Substitutions in a nanobody against a phage gp6-like head-tail connector protein

Target, a bacterial phage gp6-like head-tail connector protein (possibly one domain of it): MAEPLTLTEVKEYLRIDGEEENALLTALLSAAISHSENYLQAPLPSETPTPVKQALLILIGHFYEQRMGEDIPNVVYVLLSPYRAHLW

Starting nanobody, numbered sequentially along the chain: QVQLVESGGGLVQPGGSLRLSCVASGFTISNYIMNWFRQAPGKEREFVAGVISAINLTYYADSVKGRFTVSRDDAKNTVYLQMNSLKPEDTGVYYCKRNRLRYSPALWGQGTQVTVSS

This is the structural model for those sequences.
Amino acid sequence: MAEPLTLTEVKEYLRIDGEEENALLTALLSAAISHSENYLQAPLPSETPTPVKQALLILIGHFYEQRMGEDIPNVVYVLLSPYRAHLW
Amino acid sequence: QVQLVESGGGLVQPGGSLRLSCVASGFTISNYIMNWFRQAPGKEREFVAGVISAINLTYYADSVKGRFTVSRDDAKNTVYLQMNSLKPEDTGVYYCKRNRLRYSPALWGQGTQVTVSS
């Protein structure tokens, strides 16, 4: 309930089999949640909406691919923006 | 030629410390997720520790948290594993791994033996 994504969902998105990368994926999910909550200026909703889940998955993929020198895809912020606290 | 060469293994008593090194050639370690794995005789290879270069984050298996520290020295193109408070169950061959990327396959070193014995 408190977890916005399961490792199973992350593995399905990234097409990863097996358990070898569980610690990595857990760390990436934690980083994606922290990044999103910083942008939202609020905790993630308790029932994570589908657009927020998709934004988290895109963030995890971005970090997983080690895209040095590339910006986070703008679509992440488009998906998150409806949930942002009123900070302008 | 790309390769990873581990060193620093050895025989140590319980409670002791070792520092493993993994020197990379043919690529730049800061462009990749770098990992340490280990394999005890008769067991499957298991994750130990890693570093995610893009966000400069380290992560660990529960069995080694608080005892092991992974780090990197980009100038020497080397990843380290500092192992403290070693236990007999830490015995095994320790491998350095470069994680796969879209166009680069995963790369494994040949391993270095760590033996913790009273």

All structures and binding outcomes described here are computed predictions, not experimental measurements.

1. Y59M, in CDR2 of the nanobody, ranks far worse than the starting design, which is the first baseline. The tyrosine lies against A23, L24 and A27 on a target helix, whereas the methionine variant cannot be placed on the target with confidence. Methionine is also hydrophobic, so the result suggests that this shallow, nonpolar patch suits a broad, rigid ring more than a flexible chain.

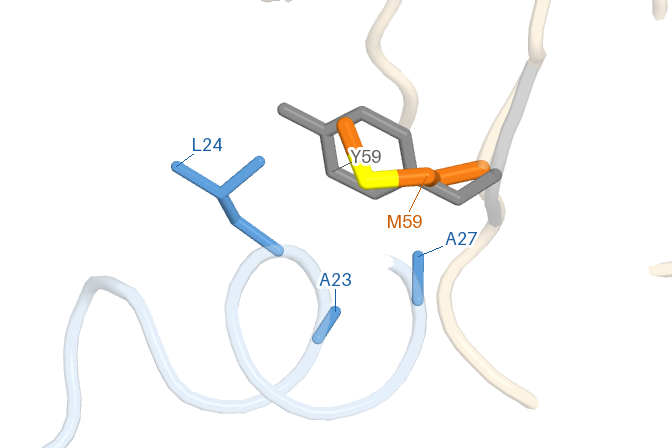
Y59M laid onto the earlier design's pose beside target A23, L24 and A27, with the old side chain in gray, the new one in orange and target residues in blue. Throughout, dashed lines are the polar contacts of just the one model drawn; only those that persist from model to model count as bonds in the text.

2. L101D, in CDR3, ranks about level with the baseline and is not kept. The leucine touches target E65 and Q66, and the aspartate retains only E65. Elsewhere, nanobody N31 gains contact with target M68, and nanobody K97 loses its salt bridge to target E20. That an acid is tolerated beside a glutamate suggests the leucine's hydrophobic surface contributes little.

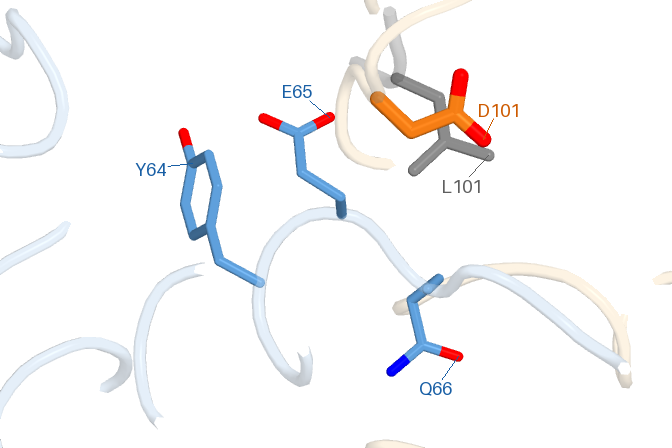
L101D with target Y64, E65 and Q66.

3. Y32G, in CDR1, leaves the ranking essentially unchanged, and the baseline stands. Tyrosine and glycine alike only graze target Q66, so the ring appears dispensable. The surroundings do shift: nanobody I33 and R100 gain backbone hydrogen bonds to Q66, while A54 loses its own. The K97 salt bridge to target E20 and the L101 contact with target E65 also disappear.

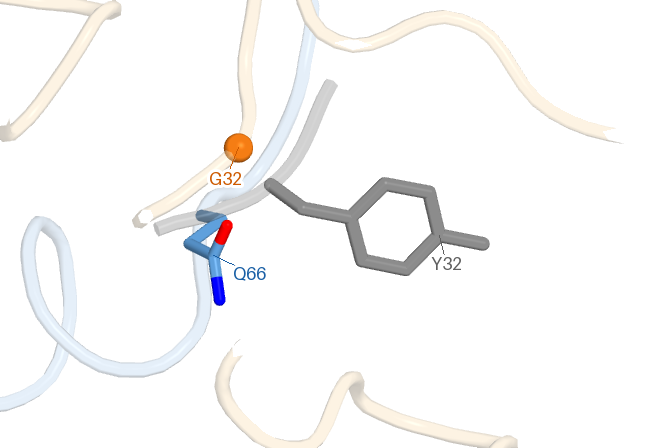
Y32G with target Q66.

4. R100I, in CDR3, ranks worse and is dropped. The arginine forms a salt bridge with target E21 and a hydrogen bond with target Y64. Isoleucine has neither the charge nor the hydrogen-bonding side chain needed for these, and the variant yields no reliable docked structure. A long, polar residue probably suits this acidic part of the target better than a branched hydrocarbon.

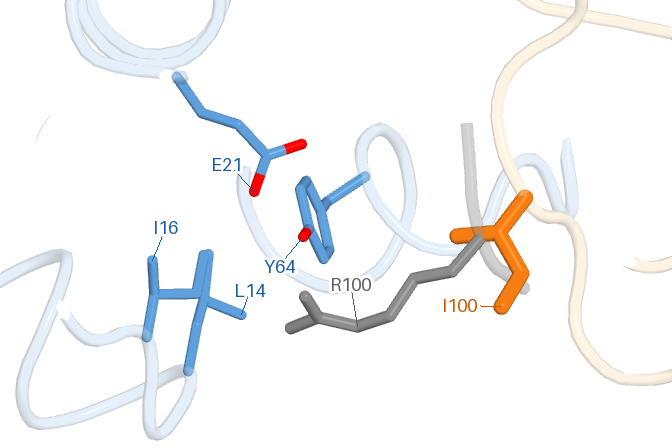
R100I with target L14, I16, E21 and Y64.

5. A54N, in CDR2, ranks much the same as the baseline and is not adopted. The alanine touches target Q66 and makes a backbone hydrogen bond to it. Asparagine preserves both, adds hydrogen bonds to Q66 and the backbone of target F63, and rests against F63. The richer contacts bring no advantage, perhaps because an amide gives up hydrogen bonds with water to make them.

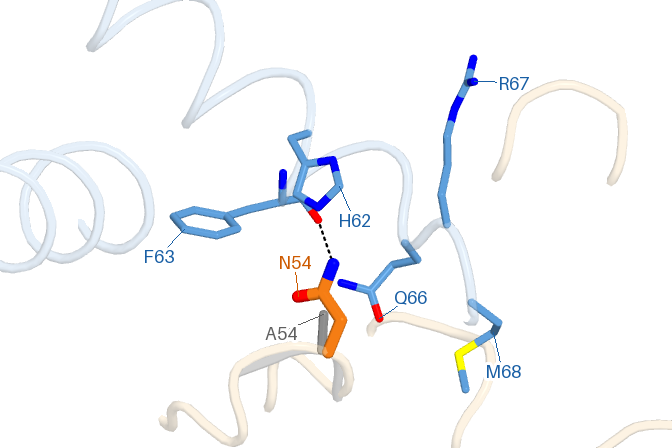
A54N with target H62, F63, Q66, R67 and M68.

6. I52L, also in CDR2, makes no clear difference to the ranking, so isoleucine stays. The isoleucine sits against target L24 and L28, while leucine only brushes L28 and F63. Nanobody A54 loses its backbone hydrogen bond to target Q66, and R100 loses its hydrogen bond to target Y64. The contacts look thinner and do not explain the level result, although the two isomers are alike in size and hydrophobicity.

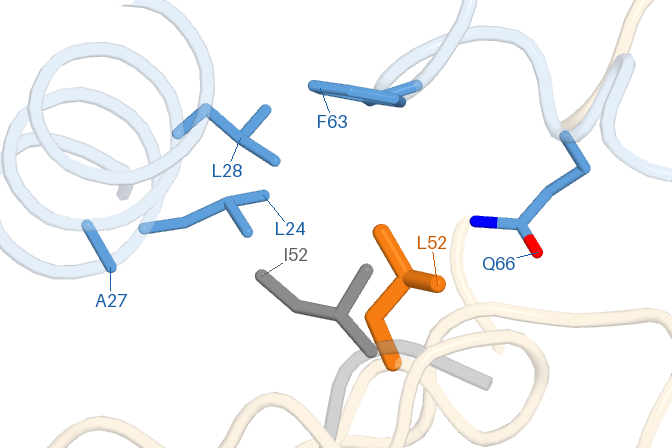
I52L with target L24, A27, L28, F63 and Q66.

7. I52Y ranks better and becomes the baseline. Where isoleucine meets target L24 and L28, tyrosine extends across L28, F63, Q66 and M68 and forms a hydrogen bond with the backbone of F63. Nanobody I33 and R100 gain backbone hydrogen bonds to Q66, while the A54 bond to Q66, the K97 salt bridge and the L101 contact with target E65 are lost. The same secondary changes accompany Y32G in variant 3 without benefit. The gain therefore probably comes from the tyrosine itself, which combines a ring for nonpolar packing with a hydroxyl for hydrogen bonding.

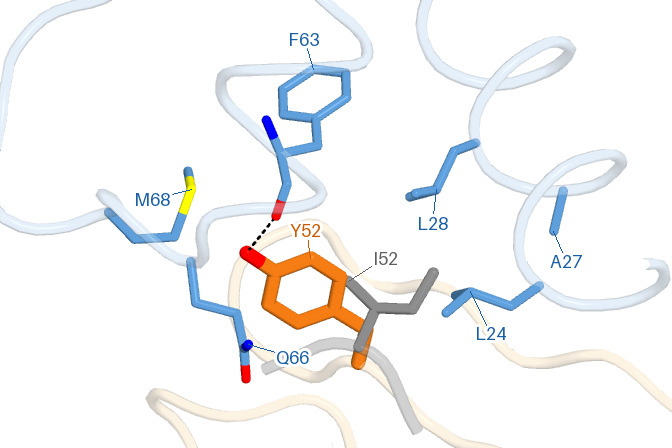
I52Y with target L24, A27, L28, F63, Q66 and M68.

8. With I33F, in CDR1, the design ranks far worse than the new baseline, and isoleucine is retained. I33 fits against target L24 and Q66, and its backbone is hydrogen bonded to Q66. The phenylalanine variant has no dependable binding arrangement. A likely reason is that the ring is too bulky for this space and keeps the nanobody backbone from approaching the target.

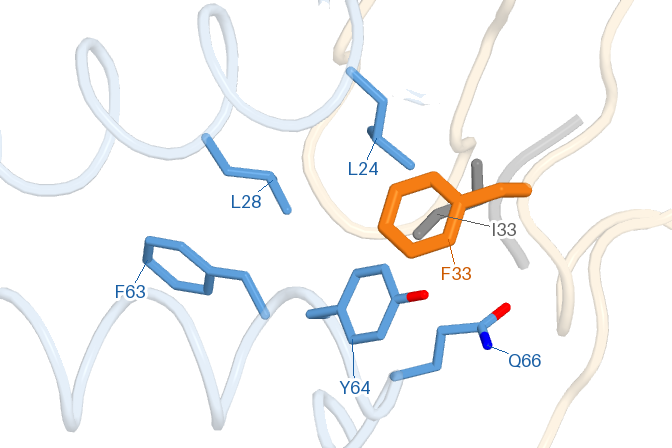
I33F with target L24, L28, F63, Y64 and Q66.

9. Y52R ranks far worse and is discarded. The tyrosine's contacts with target L28, F63, Q66 and M68, and its hydrogen bond to the F63 backbone, give way to a complex that cannot be modelled with confidence. Arginine is long and can donate hydrogen bonds, but it would bring a positive charge into a largely nonpolar site, which is probably costly.

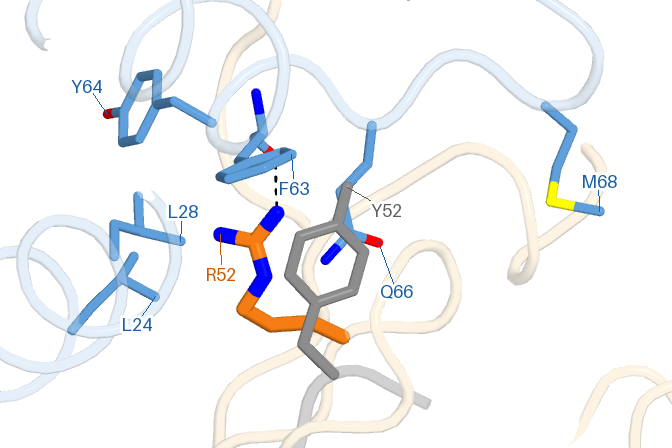
Y52R with target L24, L28, F63, Y64, Q66 and M68.

10. Y32G, now made alongside Y52, again ranks about even with the baseline and is left out. Either residue makes only marginal contact with target Q66. Nanobody L57 gains contact with target A31 and R102 gains a salt bridge to target E70, while N99 loses its hydrogen bond to target E21. Similar outcomes in both backgrounds indicate that the side chain at position 32 matters little to these designs.

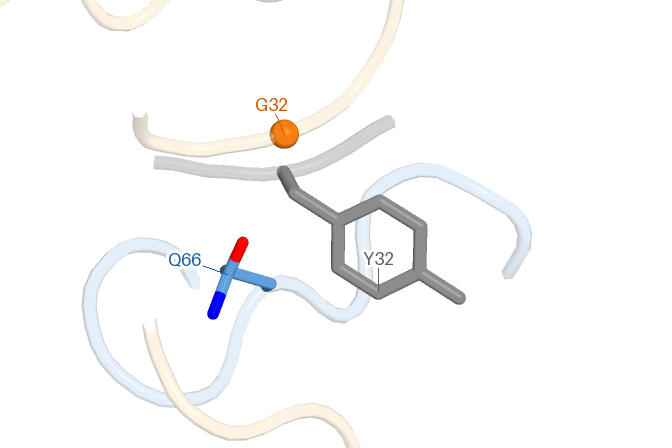
Y32G in the Y52 background, with target Q66.

11. L101N ranks neither better nor worse, and the baseline is unchanged. Leucine now touches only target Q66, and asparagine does the same. Together with L101D, this suggests that the position is largely indifferent to polarity and charge among side chains of about this size.

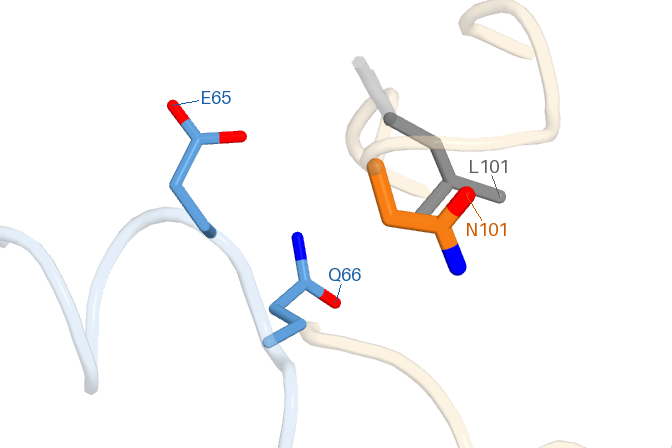
L101N with target E65 and Q66.

12. Y52T ranks worse, so tyrosine remains. In place of the ring's broad contact with target L28, F63, Q66 and M68, threonine makes only glancing contact with L24 and Q66. The hydrogen bond to the F63 backbone goes, as do the backbone bonds from nanobody I33 and R100 to Q66. Threonine has a hydroxyl too, but it appears too short to deliver it to the same place or to fill the site.

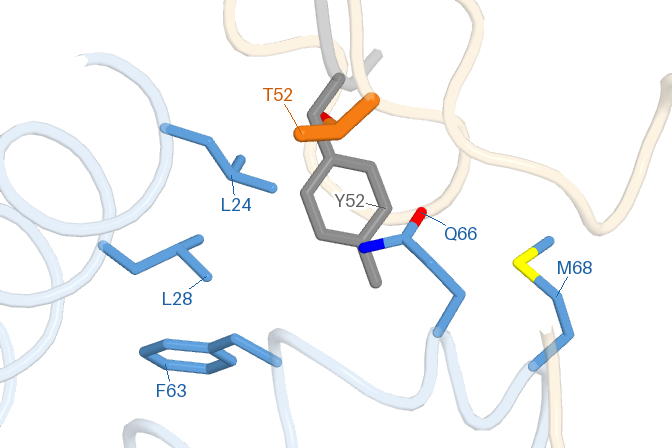
Y52T with target L24, L28, F63, Q66 and M68.

13. Y59G ranks far worse and is not carried forward. Glycine removes the side chain that covers target A23, L24 and A27, and the prediction no longer settles on a trustworthy complex. Since methionine also fails to substitute, the tyrosine ring appears to be an important support for the interface on this helix.

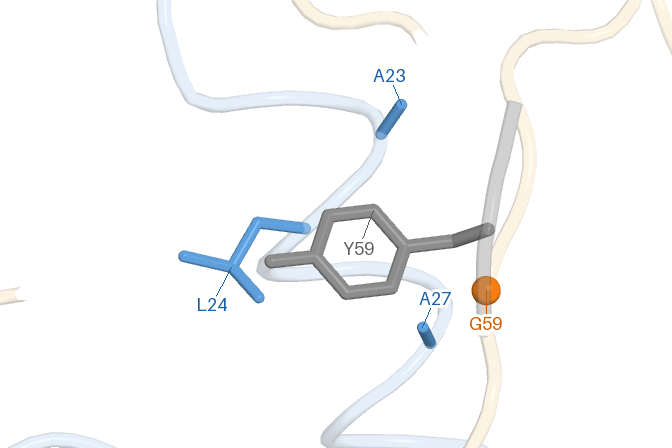
Y59G with target A23, L24 and A27.

14. For L57Y, in CDR2, the ranking is far worse, and leucine is kept. L57 nestles against target A27 and L28, whereas the tyrosine variant's placement is too uncertain to interpret. The longer, rigid side chain may not fit where the nanobody runs close to the helix, or its hydroxyl may lack a partner there.

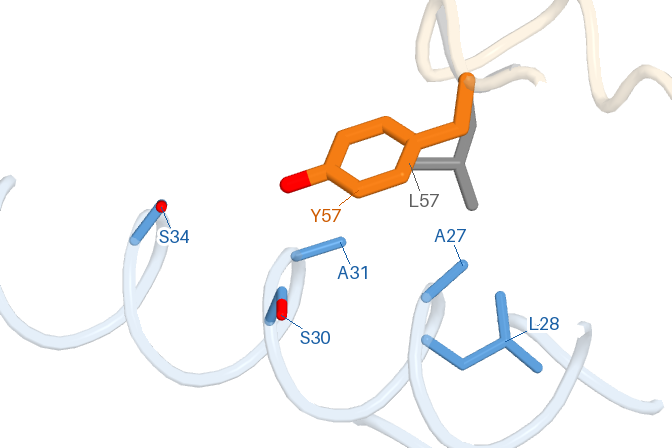
L57Y with target A27, L28, S30, A31 and S34.

15. Y52W ranks far worse, leaving the baseline in place. No convincing complex emerges to replace the one in which tyrosine contacts target L28, F63, Q66 and M68. Tryptophan is wider and lacks the hydroxyl that can reach the F63 backbone. Isoleucine and leucine also lack that group yet support a complex, so excess bulk is the likelier cause of so large a drop.

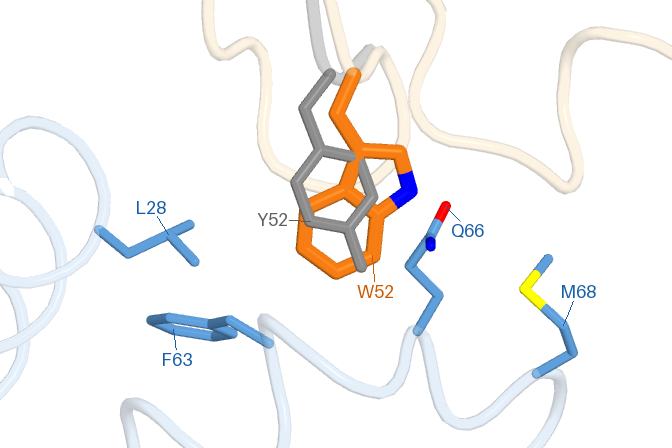
Y52W with target L28, F63, Q66 and M68.

16. I55W, in CDR2, ranks better and is taken as the baseline, joining I52Y. Isoleucine reaches only target F63, but tryptophan spreads over L28, A31, A32, H35, L59 and F63, a mostly nonpolar surface formed by the target's helices. Nanobody A54 also gains contact with F63, and the K97 salt bridge to target E20 returns. The small alanines probably leave room for the large indole ring, allowing it to bury surface that isoleucine leaves uncovered.

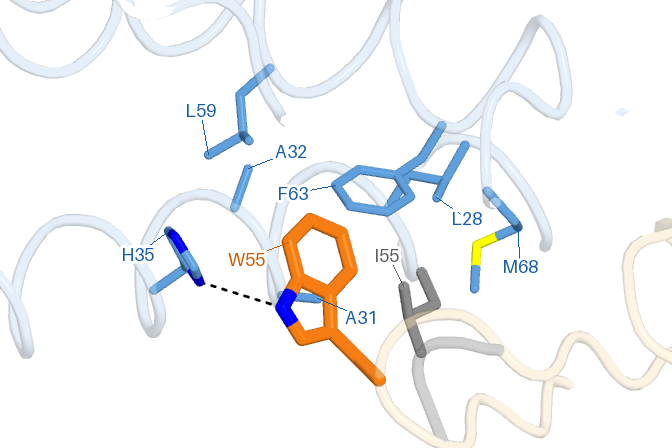
I55W with target L28, A31, A32, H35, L59, F63 and M68.

17. L101G ranks better and is carried forward. Leucine touches target Q66, while glycine has only slight contact with E65 and Q66. The new interactions belong to the neighbouring nanobody residue, R102, which forms a backbone-to-backbone hydrogen bond with E65 and lies against E65 and R67. Aspartate and asparagine bring no such improvement in rank in earlier backgrounds, so glycine's small size or backbone freedom may be what lets CDR3 settle against the target.

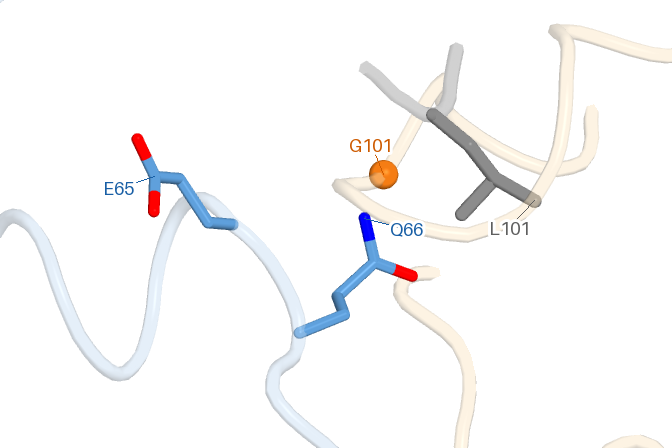
L101G with target E65 and Q66.

The best design overall carries I52Y, I55W and L101G. It ranks far better than the starting nanobody, although its predicted interface is only moderately confident.

Final nanobody: QVQLVESGGGLVQPGGSLRLSCVASGFTISNYIMNWFRQAPGKEREFVAGVYSAWNLTYYADSVKGRFTVSRDDAKNTVYLQMNSLKPEDTGVYYCKRNRGRYSPALWGQGTQVTVSS

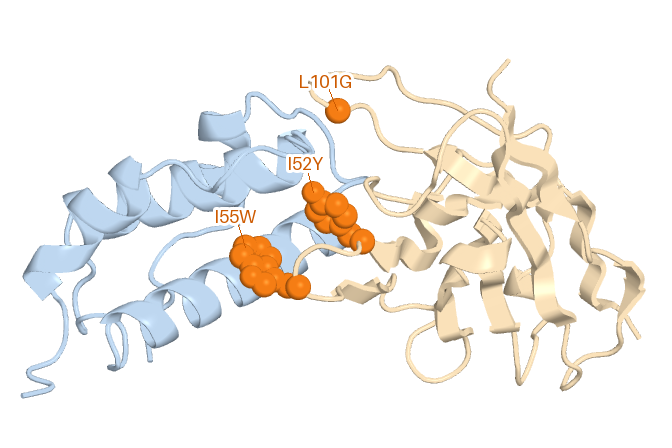
The final complex, with the target in pale blue, the nanobody in pale orange and the side chains that differ from the start as orange spheres.

The predictions favor a binder that covers the target's nonpolar helical surface, from A23 and L24 through L28 to F63, with closely fitted side chains, mostly from CDR2. Position 52 prefers tyrosine, which lies against L28, F63 and Q66 and hydrogen bonds to the F63 backbone. Position 55 benefits from a large aromatic, tryptophan, that reaches A31, A32, H35 and L59. Position 59 needs its tyrosine ring over A23, L24 and A27, while positions 33 and 57 do best with their smaller aliphatic residues, isoleucine and leucine.

Along the target's E65 to R67 stretch, the models favor backbone hydrogen bonds, made by nanobody I33, R100 and R102, with glycine at position 101. The acidic E20 and E21 have basic or polar partners, nanobody R45 and N99 in the final model, though these pairings vary between designs. Arginine is preferred to isoleucine at position 100, even though its early salt bridge is absent from the final model. Removing the ring at position 32 or adding an amide at position 54 makes little difference in the backgrounds tried.

The changes predicted to harm binding are replacing Y59 with methionine or glycine, putting a hydrophobic residue such as isoleucine at position 100, introducing aromatic rings at positions 33 and 57, and giving position 52 a side chain that is charged, too short or too wide. Added bulk is favored only where the target appears to have room for it.